Shaping a minibinder against Paenibacillus Immunity protein 26

The starting design is a 70-residue minibinder that lays its first strand along a loop of its target, Immunity protein 26 from Paenibacillus (the sequence may cover just one domain). All structures and outcomes here are computed, and none is measured.

Target sequence: MPKKKIESQMGDIFSIAIDDEKFCYGQIVGMDTIVIYDIVVNEGQSIEDITSSSIMFLVHTTDAYIEDGKWHLLGNAPVSENIEFPQYKTYTLDGYVIINHNSNKLRKENKVEETSLTGKKSYTPNVVEEAVKSKFIRNEETPFTQRFLYTK

Starting binder: MIFYAQTILAPGFQFIPTYDENDEMVFLKVIKKDASKKTLKEAFKKLKKVLGKKYEIIKGIGVIYVKRKN

In silico complex, binder last:
Amino acid sequence: MPKKKIESQMGDIFSIAIDDEKFCYGQIVGMDTIVIYDIVVNEGQSIEDITSSSIMFLVHTTDAYIEDGKWHLLGNAPVSENIEFPQYKTYTLDGYVIINHNSNKLRKENKVEETSLTGKKSYTPNVVEEAVKSKFIRNEETPFTQRFLYTK
Amino acid sequence: MIFYAQTILAPGFQFIPTYDENDEMVFLKVIKKDASKKTLKEAFKKLKKVLGKKYEIIKGIGVIYVKRKN
Repeated sequence: MPKKKIESQMGDIFSIAIDDEKFCYGQIVGMDTIVIYDIVVNEGQSIEDITSSSIMFLVHTTDAYIEDGKWHLLGNAPVSENIEFPQYKTYTLDGYVIINHNSNKLRKENKVEETSLTGKKSYTPNVVEEAVKSKFIRNEETPFTQRFLYTK
Repeated sequence: MIFYAQTILAPGFQFIPTYDENDEMVFLKVIKKDASKKTLKEAFKKLKKVLGKKYEIIKGIGVIYVKRKN
């Protein structure tokens, strides 16, 4: 676990420098859960413009880079109620249960379509950085970047 | 390994793996909502007994981390 410098909070907006000139932006939207907005700029952006953009990625990661300042904290905004968070399946001694992105139990597995749900996975922040560079700088569509796409 | 950890702890513990760029698990976050300090201490002891040879078991606030040894 990385050292703490800054306590992160729900709704925190941060920037990621993706090369010498360009930035992208993310927001904390849940427990170990961020979105990356579909906006890349070489100048600063207002929080309103950032949060009005479409969501490109939804990914689980630690807050280590936010806390150590590698990802620059810009401010805070309400988390959109329109975000469609994935659900996950986890094993318990009583069988599989369905959990949300905050790891809260929702129900026991009881529907056929739920048999294909997977476990919740997280990635180190450097994986998120490589994914945004791959997508925004190199314009790549690989299985690596596709795993994080926010689509329904 | 995640499945094995799930079978040695009391019900209600959740296991969230964190992966690096090589898709290798670097640590496993073990949580139980509203778990008492006693419950977490017991879980820590069980994990350390079973996994402690291969993994470093670290207590955090309300959480246990299972990390590969170097």

Binder P17 and Y19 form backbone hydrogen bonds with target S122 and T124, while binder I16 through Y19 rest against target K120 through T124. Earlier in that strand, Q14 reaches target I99 and S103. On the binder's second strand, F27 meets target T62, K29 forms a salt bridge with target D32, and I31 lies against target M31. Every mutation below is in the binder, and each mutant is made from, and compared with, the best design so far.

The first mutant is D20S+F27Y. Loop residue D20 grazes target T124 and V127, and F27 rests on target T62. The modelled interface deteriorates, so the starting design stays. The mutant cannot be placed reliably on the target, and the effects of the lost charge and the added ring hydroxyl cannot be separated.

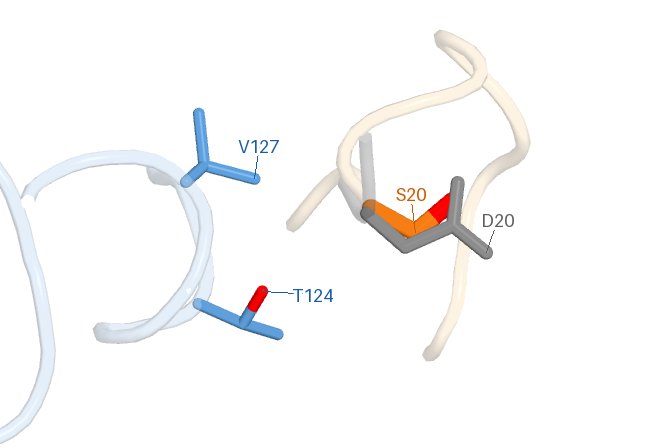
D20S near target T124 and V127, with the old side chain gray, the new one orange and target residues blue. Dashes in these pictures mark polar contacts in a single prediction; the text goes by what most predictions agree on, which may be fewer bonds.

In A5I+I31L, A5 lies in the first helix without a lasting target contact, while I31 touches target M31. The modelled interface improves, and both mutations are kept. I5 makes no lasting contact either, and L31 only brushes target M31 and S103. These contacts do not explain the gain, and neither mutation can be credited alone.

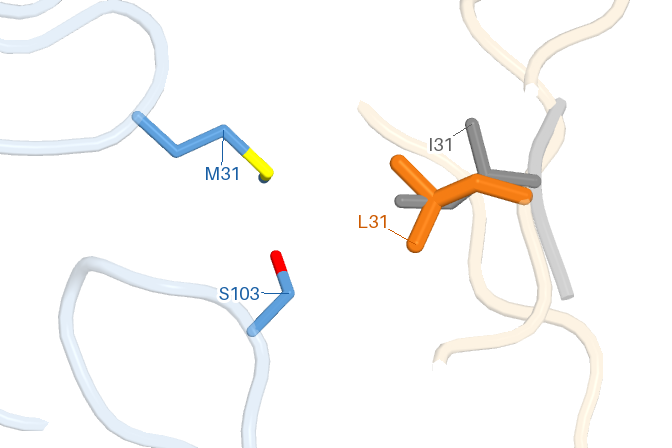
I31L beside target M31 and S103.

Q6L changes a first-helix glutamine that leans on target Y91 and hydrogen bonds to its backbone. The result is an improved modelled interface, and L6 is carried forward. The leucine has no regular partner on the target, and binder F3 also loses its contact with target Y91. This suggests that the helix's hold on that tyrosine is dispensable, though it does not show why the mutation helps.

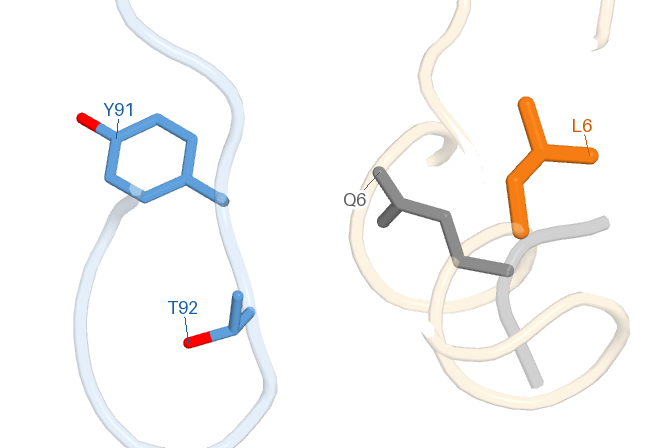
Q6L with target Y91 and T92.

Q14E puts a charge in the first strand, where glutamine touches target T90, I99 and S103 and hydrogen bonds to both the side chain and backbone of that serine. The modelled interface deteriorates, and Q14 stays. E14 still touches and bonds to target S103, but the bond to its backbone goes, as does one from binder K33 to the backbone of target N102. Glutamate lacks the amide's hydrogen bond donor, which may matter in this setting.

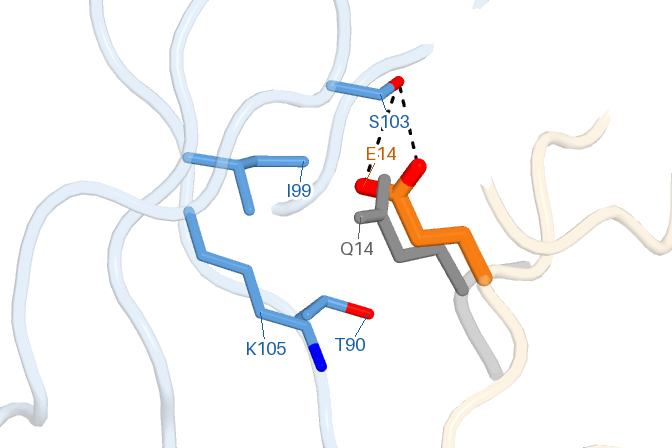
Q14E among target T90, I99, S103 and K105.

K33I replaces a loop lysine that hydrogen bonds to the backbone of target N102 and both touches and bonds to target N104. Here the modelled interface improves, making this the best design so far. I33 settles against target V97 instead. A nonpolar contact plausibly offers more than exposed hydrogen bonds, for which water competes.

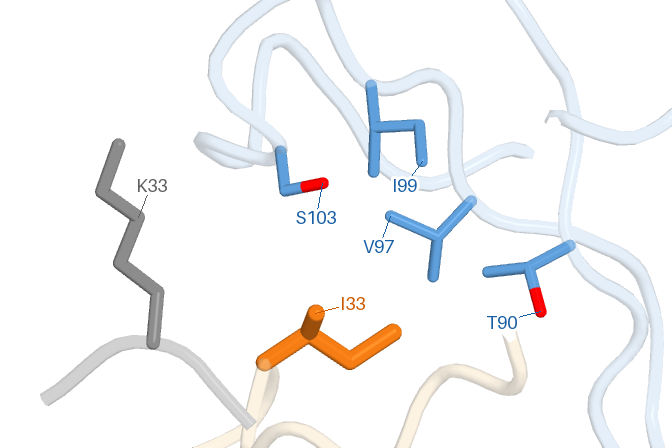
K33I with target T90, V97, I99 and S103, the old binder overlaid on the new pose.

P17D+Y19L alters the two first-strand residues whose backbones pair with the target. Both touch target K121, and Y19 also lies against target Y123. The modelled interface deteriorates sharply, and the pair is discarded. No dependable binding position emerges. Proline restrains the backbone and tyrosine offers a broad surface, so losing either could undermine the pairing.

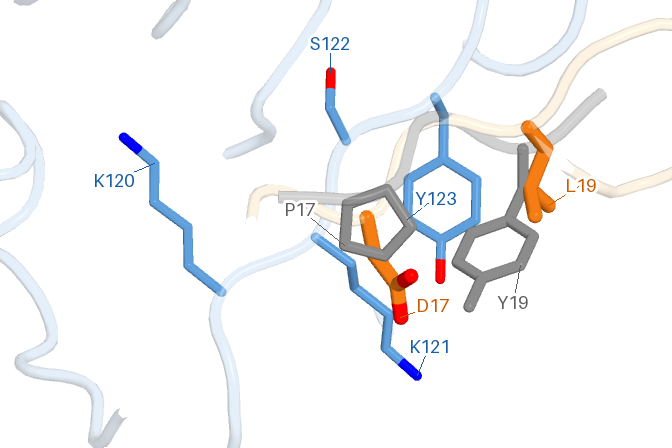
P17D+Y19L overlaid on the earlier pose, with target K120, K121, S122 and Y123.

D20Y places a large aromatic residue where aspartate lightly touches target T124 and V127. A large deterioration of the modelled interface follows, and D20 is retained. The binder sits differently, with Y20 finding no stable partner. Either the added bulk or the missing aspartate could be responsible.

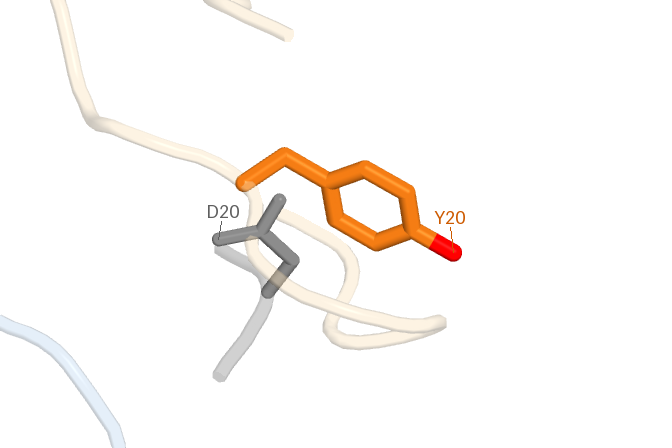
D20Y, with the old binder overlaid on the new pose and no target residue near enough to draw.

D20A gives the same position, at the edge of target T124 and V127, a small side chain. The modelled interface deteriorates greatly, and the mutant is dropped. Again the binder shifts and the new residue makes no lasting contact. Bulk alone cannot account for tyrosine, alanine and the earlier serine double mutant all faring worse. Aspartate may instead help shape the binder's loop, as it often does in turns.

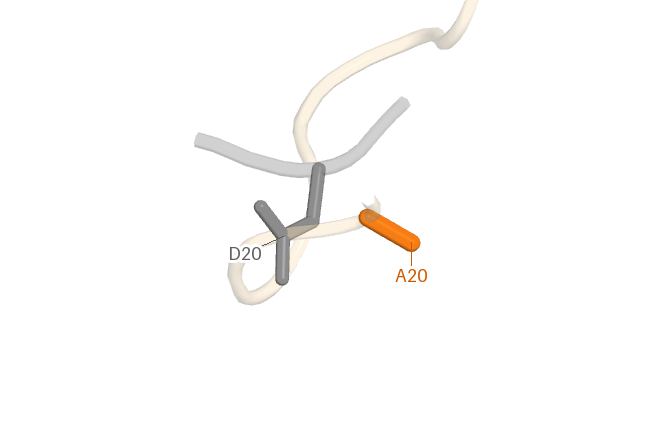
D20A, with the old binder superimposed on the new pose and no target residue within drawing range.

Further along that loop, D23L replaces an aspartate that forms a salt bridge with target R147. The modelled interface deteriorates steeply, so D23 remains. The binder adopts another placement, with L23 against target L93. An exposed leucine may favor a competing arrangement, so the lost bridge need not be the whole cause.

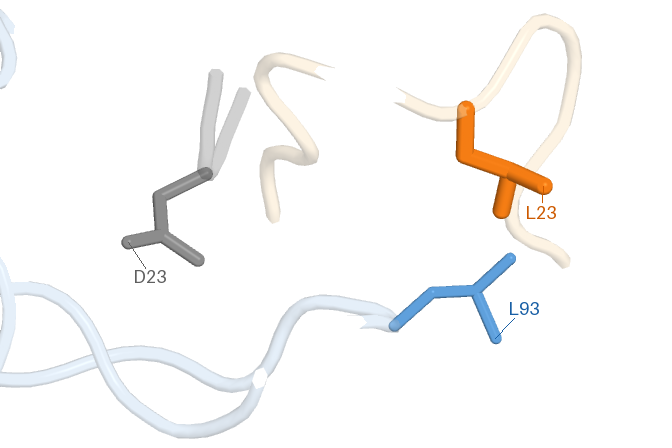
D23L with target L93, the old binder overlaid on the new pose.

P17R+K29D+I33H changes the proline beside target K121, the lysine paired with target D32, and the isoleucine on target V97. The modelled interface deteriorates severely, and none is kept. The binder's placement becomes uncertain. Repulsion is a reasonable suspect, since the earlier arrangement would put arginine near a target lysine and aspartate near a target aspartate, but no single mutation can be blamed.

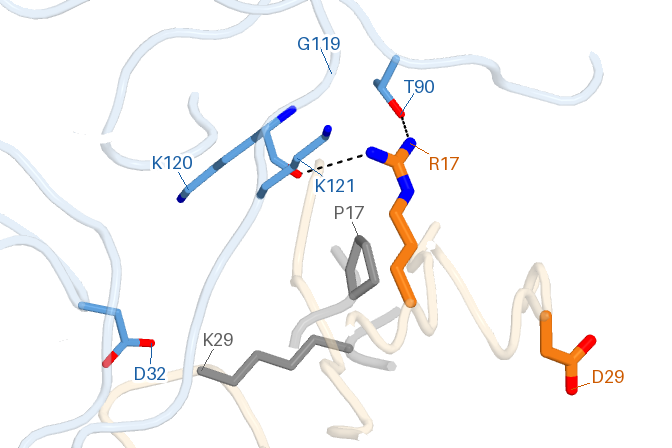
P17R+K29D with target D32, T90, G119, K120 and K121.

K29L changes only the second-strand lysine that bridges to target D32. The modelled interface deteriorates by a wide margin, and K29 stays. L29 has no persistent contact, and the binder moves. Leucine can mimic the hydrocarbon part of lysine but not its charged tip, so the charge pair probably helps hold the binder in place.

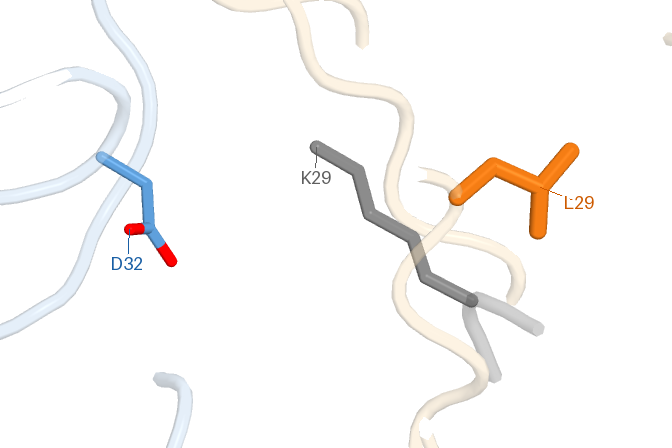
K29L with target D32.

In T18E+I33P, the first-strand threonine lies against target S122, Y123 and T124, and the loop isoleucine against target V97. The modelled interface deteriorates heavily, leaving the best design so far unchanged. There is no trustworthy placement from which to read contacts. Glutamate may fit poorly in the threonine's close quarters, or proline may distort the loop.

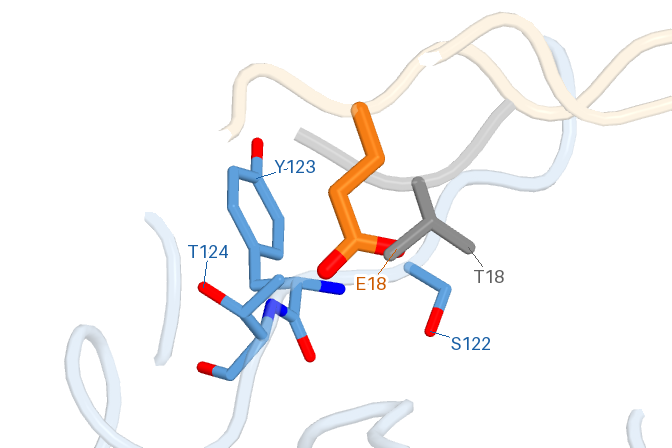
T18E overlaid on the earlier pose, with target S122, Y123 and T124.

T18Q+D23T puts a neutral amide at the site facing target S122 through T124 and removes the aspartate paired with target R147. The modelled interface deteriorates sharply, and both are set aside. Placement is again unresolved. Both longer replacements for T18 accompany large losses, hinting that a compact, strand-favoring residue suits this spot, although neither is tested alone.

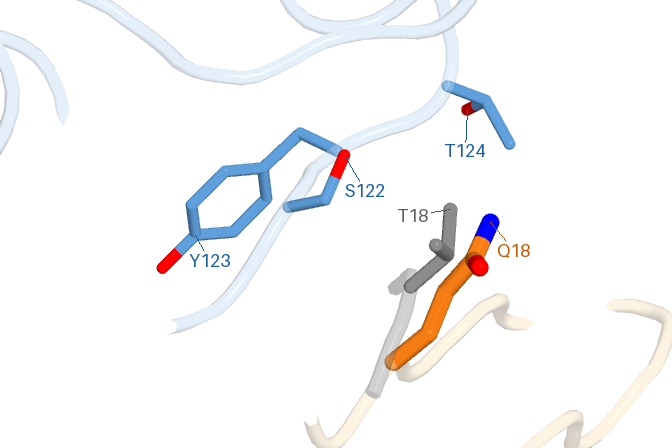
T18Q superimposed on the earlier pose, beside target S122, Y123 and T124.

L31I+K37E restores isoleucine where leucine skims target M31 and S103, and reverses a second-helix charge that has no regular target partner. The modelled interface improves, and both mutations go forward. I31 rests on target S103, while E37 remains unengaged. Elsewhere, binder P11 gains contact with target Y91 and T92, and binder G12 forms a backbone hydrogen bond with target Y91. Binder Q14 loses its packing and backbone bond with target S103, and binder F27 leaves target T62. The newly seated loop may outweigh those losses, though which mutation brings it about is unknown.

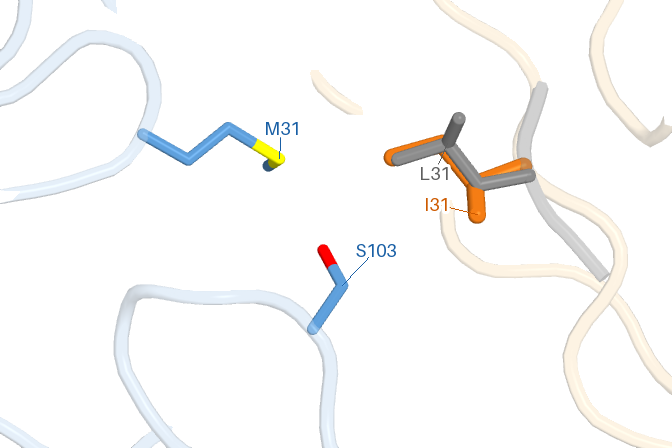
L31I beside target M31 and S103.

Q14E is now made in this background, where glutamine touches target I99 and hydrogen bonds to target S103. The modelled interface deteriorates greatly, and the mutation is not kept. E14 preserves both contacts, so they do not explain the result. Among several changes elsewhere, binder P11 loses target Y91 and binder I33 trades target K105 for S103, suggesting an indirect cost.

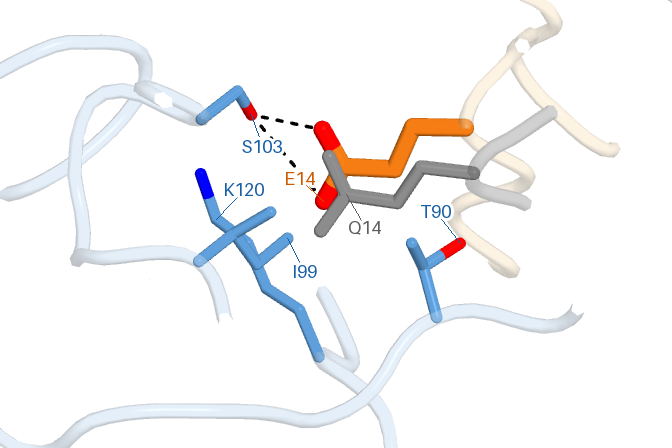
Q14E with target T90, I99, S103 and K120.

G12E+K29Q replaces the loop glycine bonded to the backbone of target Y91 and the lysine bridging to target D32. The deterioration in the modelled interface is large, and neither mutation survives. E12 has no stable contact, binder P11 parts from target Y91, and binder F13 loses a backbone hydrogen bond to target T90. Q29 still reaches target D32, but with a hydrogen bond in place of the salt bridge. The loop may need a shape that glycine permits, and the missing charge may add to the cost.

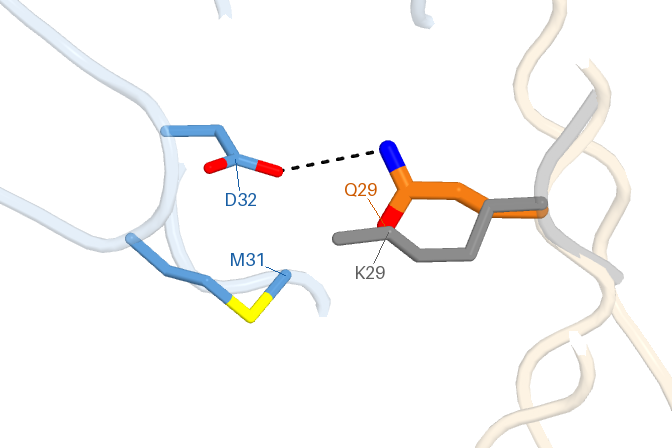
K29Q with target M31 and D32.

Y19F+D23G+I31L changes the tyrosine against target K121 and Y123, an aspartate that by now only grazes target R147, and the isoleucine on target S103. The modelled interface is essentially unchanged, so the best design so far stands. F19 keeps the tyrosine's packing and backbone bonds, suggesting that the hydroxyl is dispensable. G23 makes no lasting contact, and L31 brushes target M31 and S103. Gains elsewhere, including a salt bridge from binder D34 to target K105, may offset the lost contact between binder P11 and target Y91.

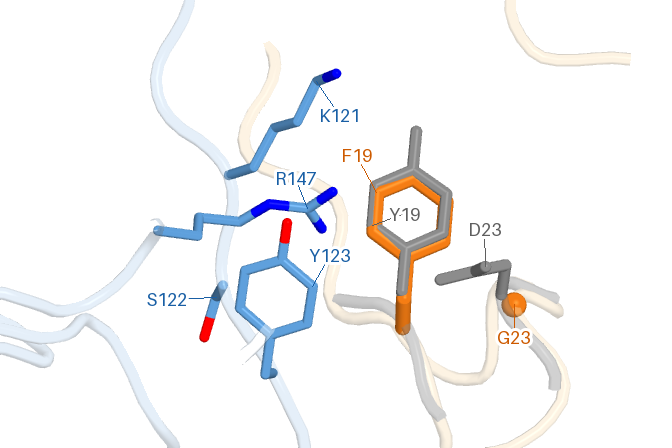
Y19F+D23G with target K121, S122, Y123 and R147.

In L6Q+Q14E+F27E, neither L6 nor F27 currently holds a target contact, while Q14 touches target I99 and bonds to target S103. The modelled interface improves, and all three are adopted. Q6 stays unengaged, E14 keeps the glutamine's contacts, E27 just reaches target T62, and binder I33 loses target K105. The contacts offer no clear explanation. Q14E is harmful twice on its own yet belongs to a favorable combination, so single mutations are an imperfect guide to combined ones.

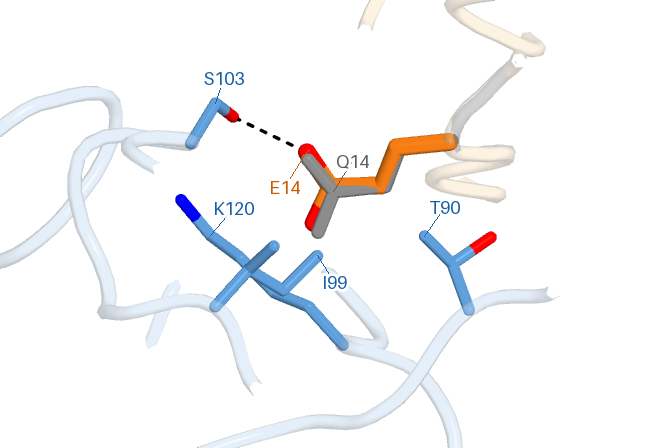
Q14E near target T90, I99, S103 and K120.

This last mutant is the best design overall. It differs from the start by A5I+Q14E+F27E+K33I+K37E, and its modelled interface is greatly improved and confidently predicted.

Final binder: MIFYIQTILAPGFEFIPTYDENDEMVELKVIKIDASEKTLKEAFKKLKKVLGKKYEIIKGIGVIYVKRKN

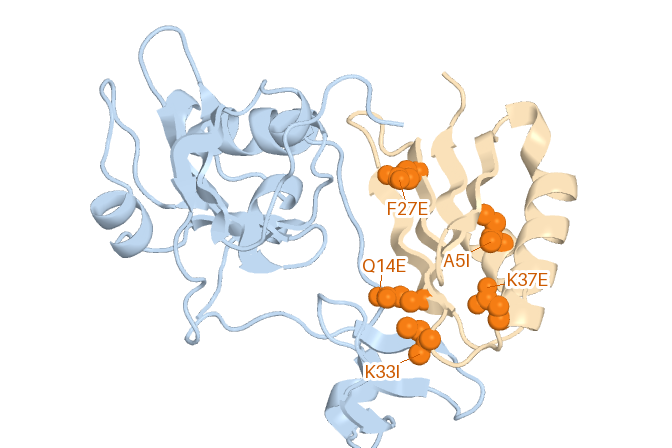
The whole final complex, with the target pale blue, the binder pale orange and side chains that differ from the start as orange spheres.

The predictions favor a binder whose positions 16 through 19 run along target K120 through T124, with proline at 17, probably a compact threonine at 18, and an aromatic ring at 19. They also favor aspartate at 20, despite its slight contact, and lysine at 29 opposite target D32. A second patch engages target T90 through L93, using binder P11, the backbones of G12 and F13, a nonpolar I33 and a hydrogen-bonding D34. Binder position 14 supplies a polar group to target S103, with glutamine preferred to glutamate when it alone changes, and position 31 accepts isoleucine or leucine depending on the other mutations. The predictions argue against removing the charge at 29, replacing D20, putting leucine at 23, or making drastic substitutions where the two backbones pair.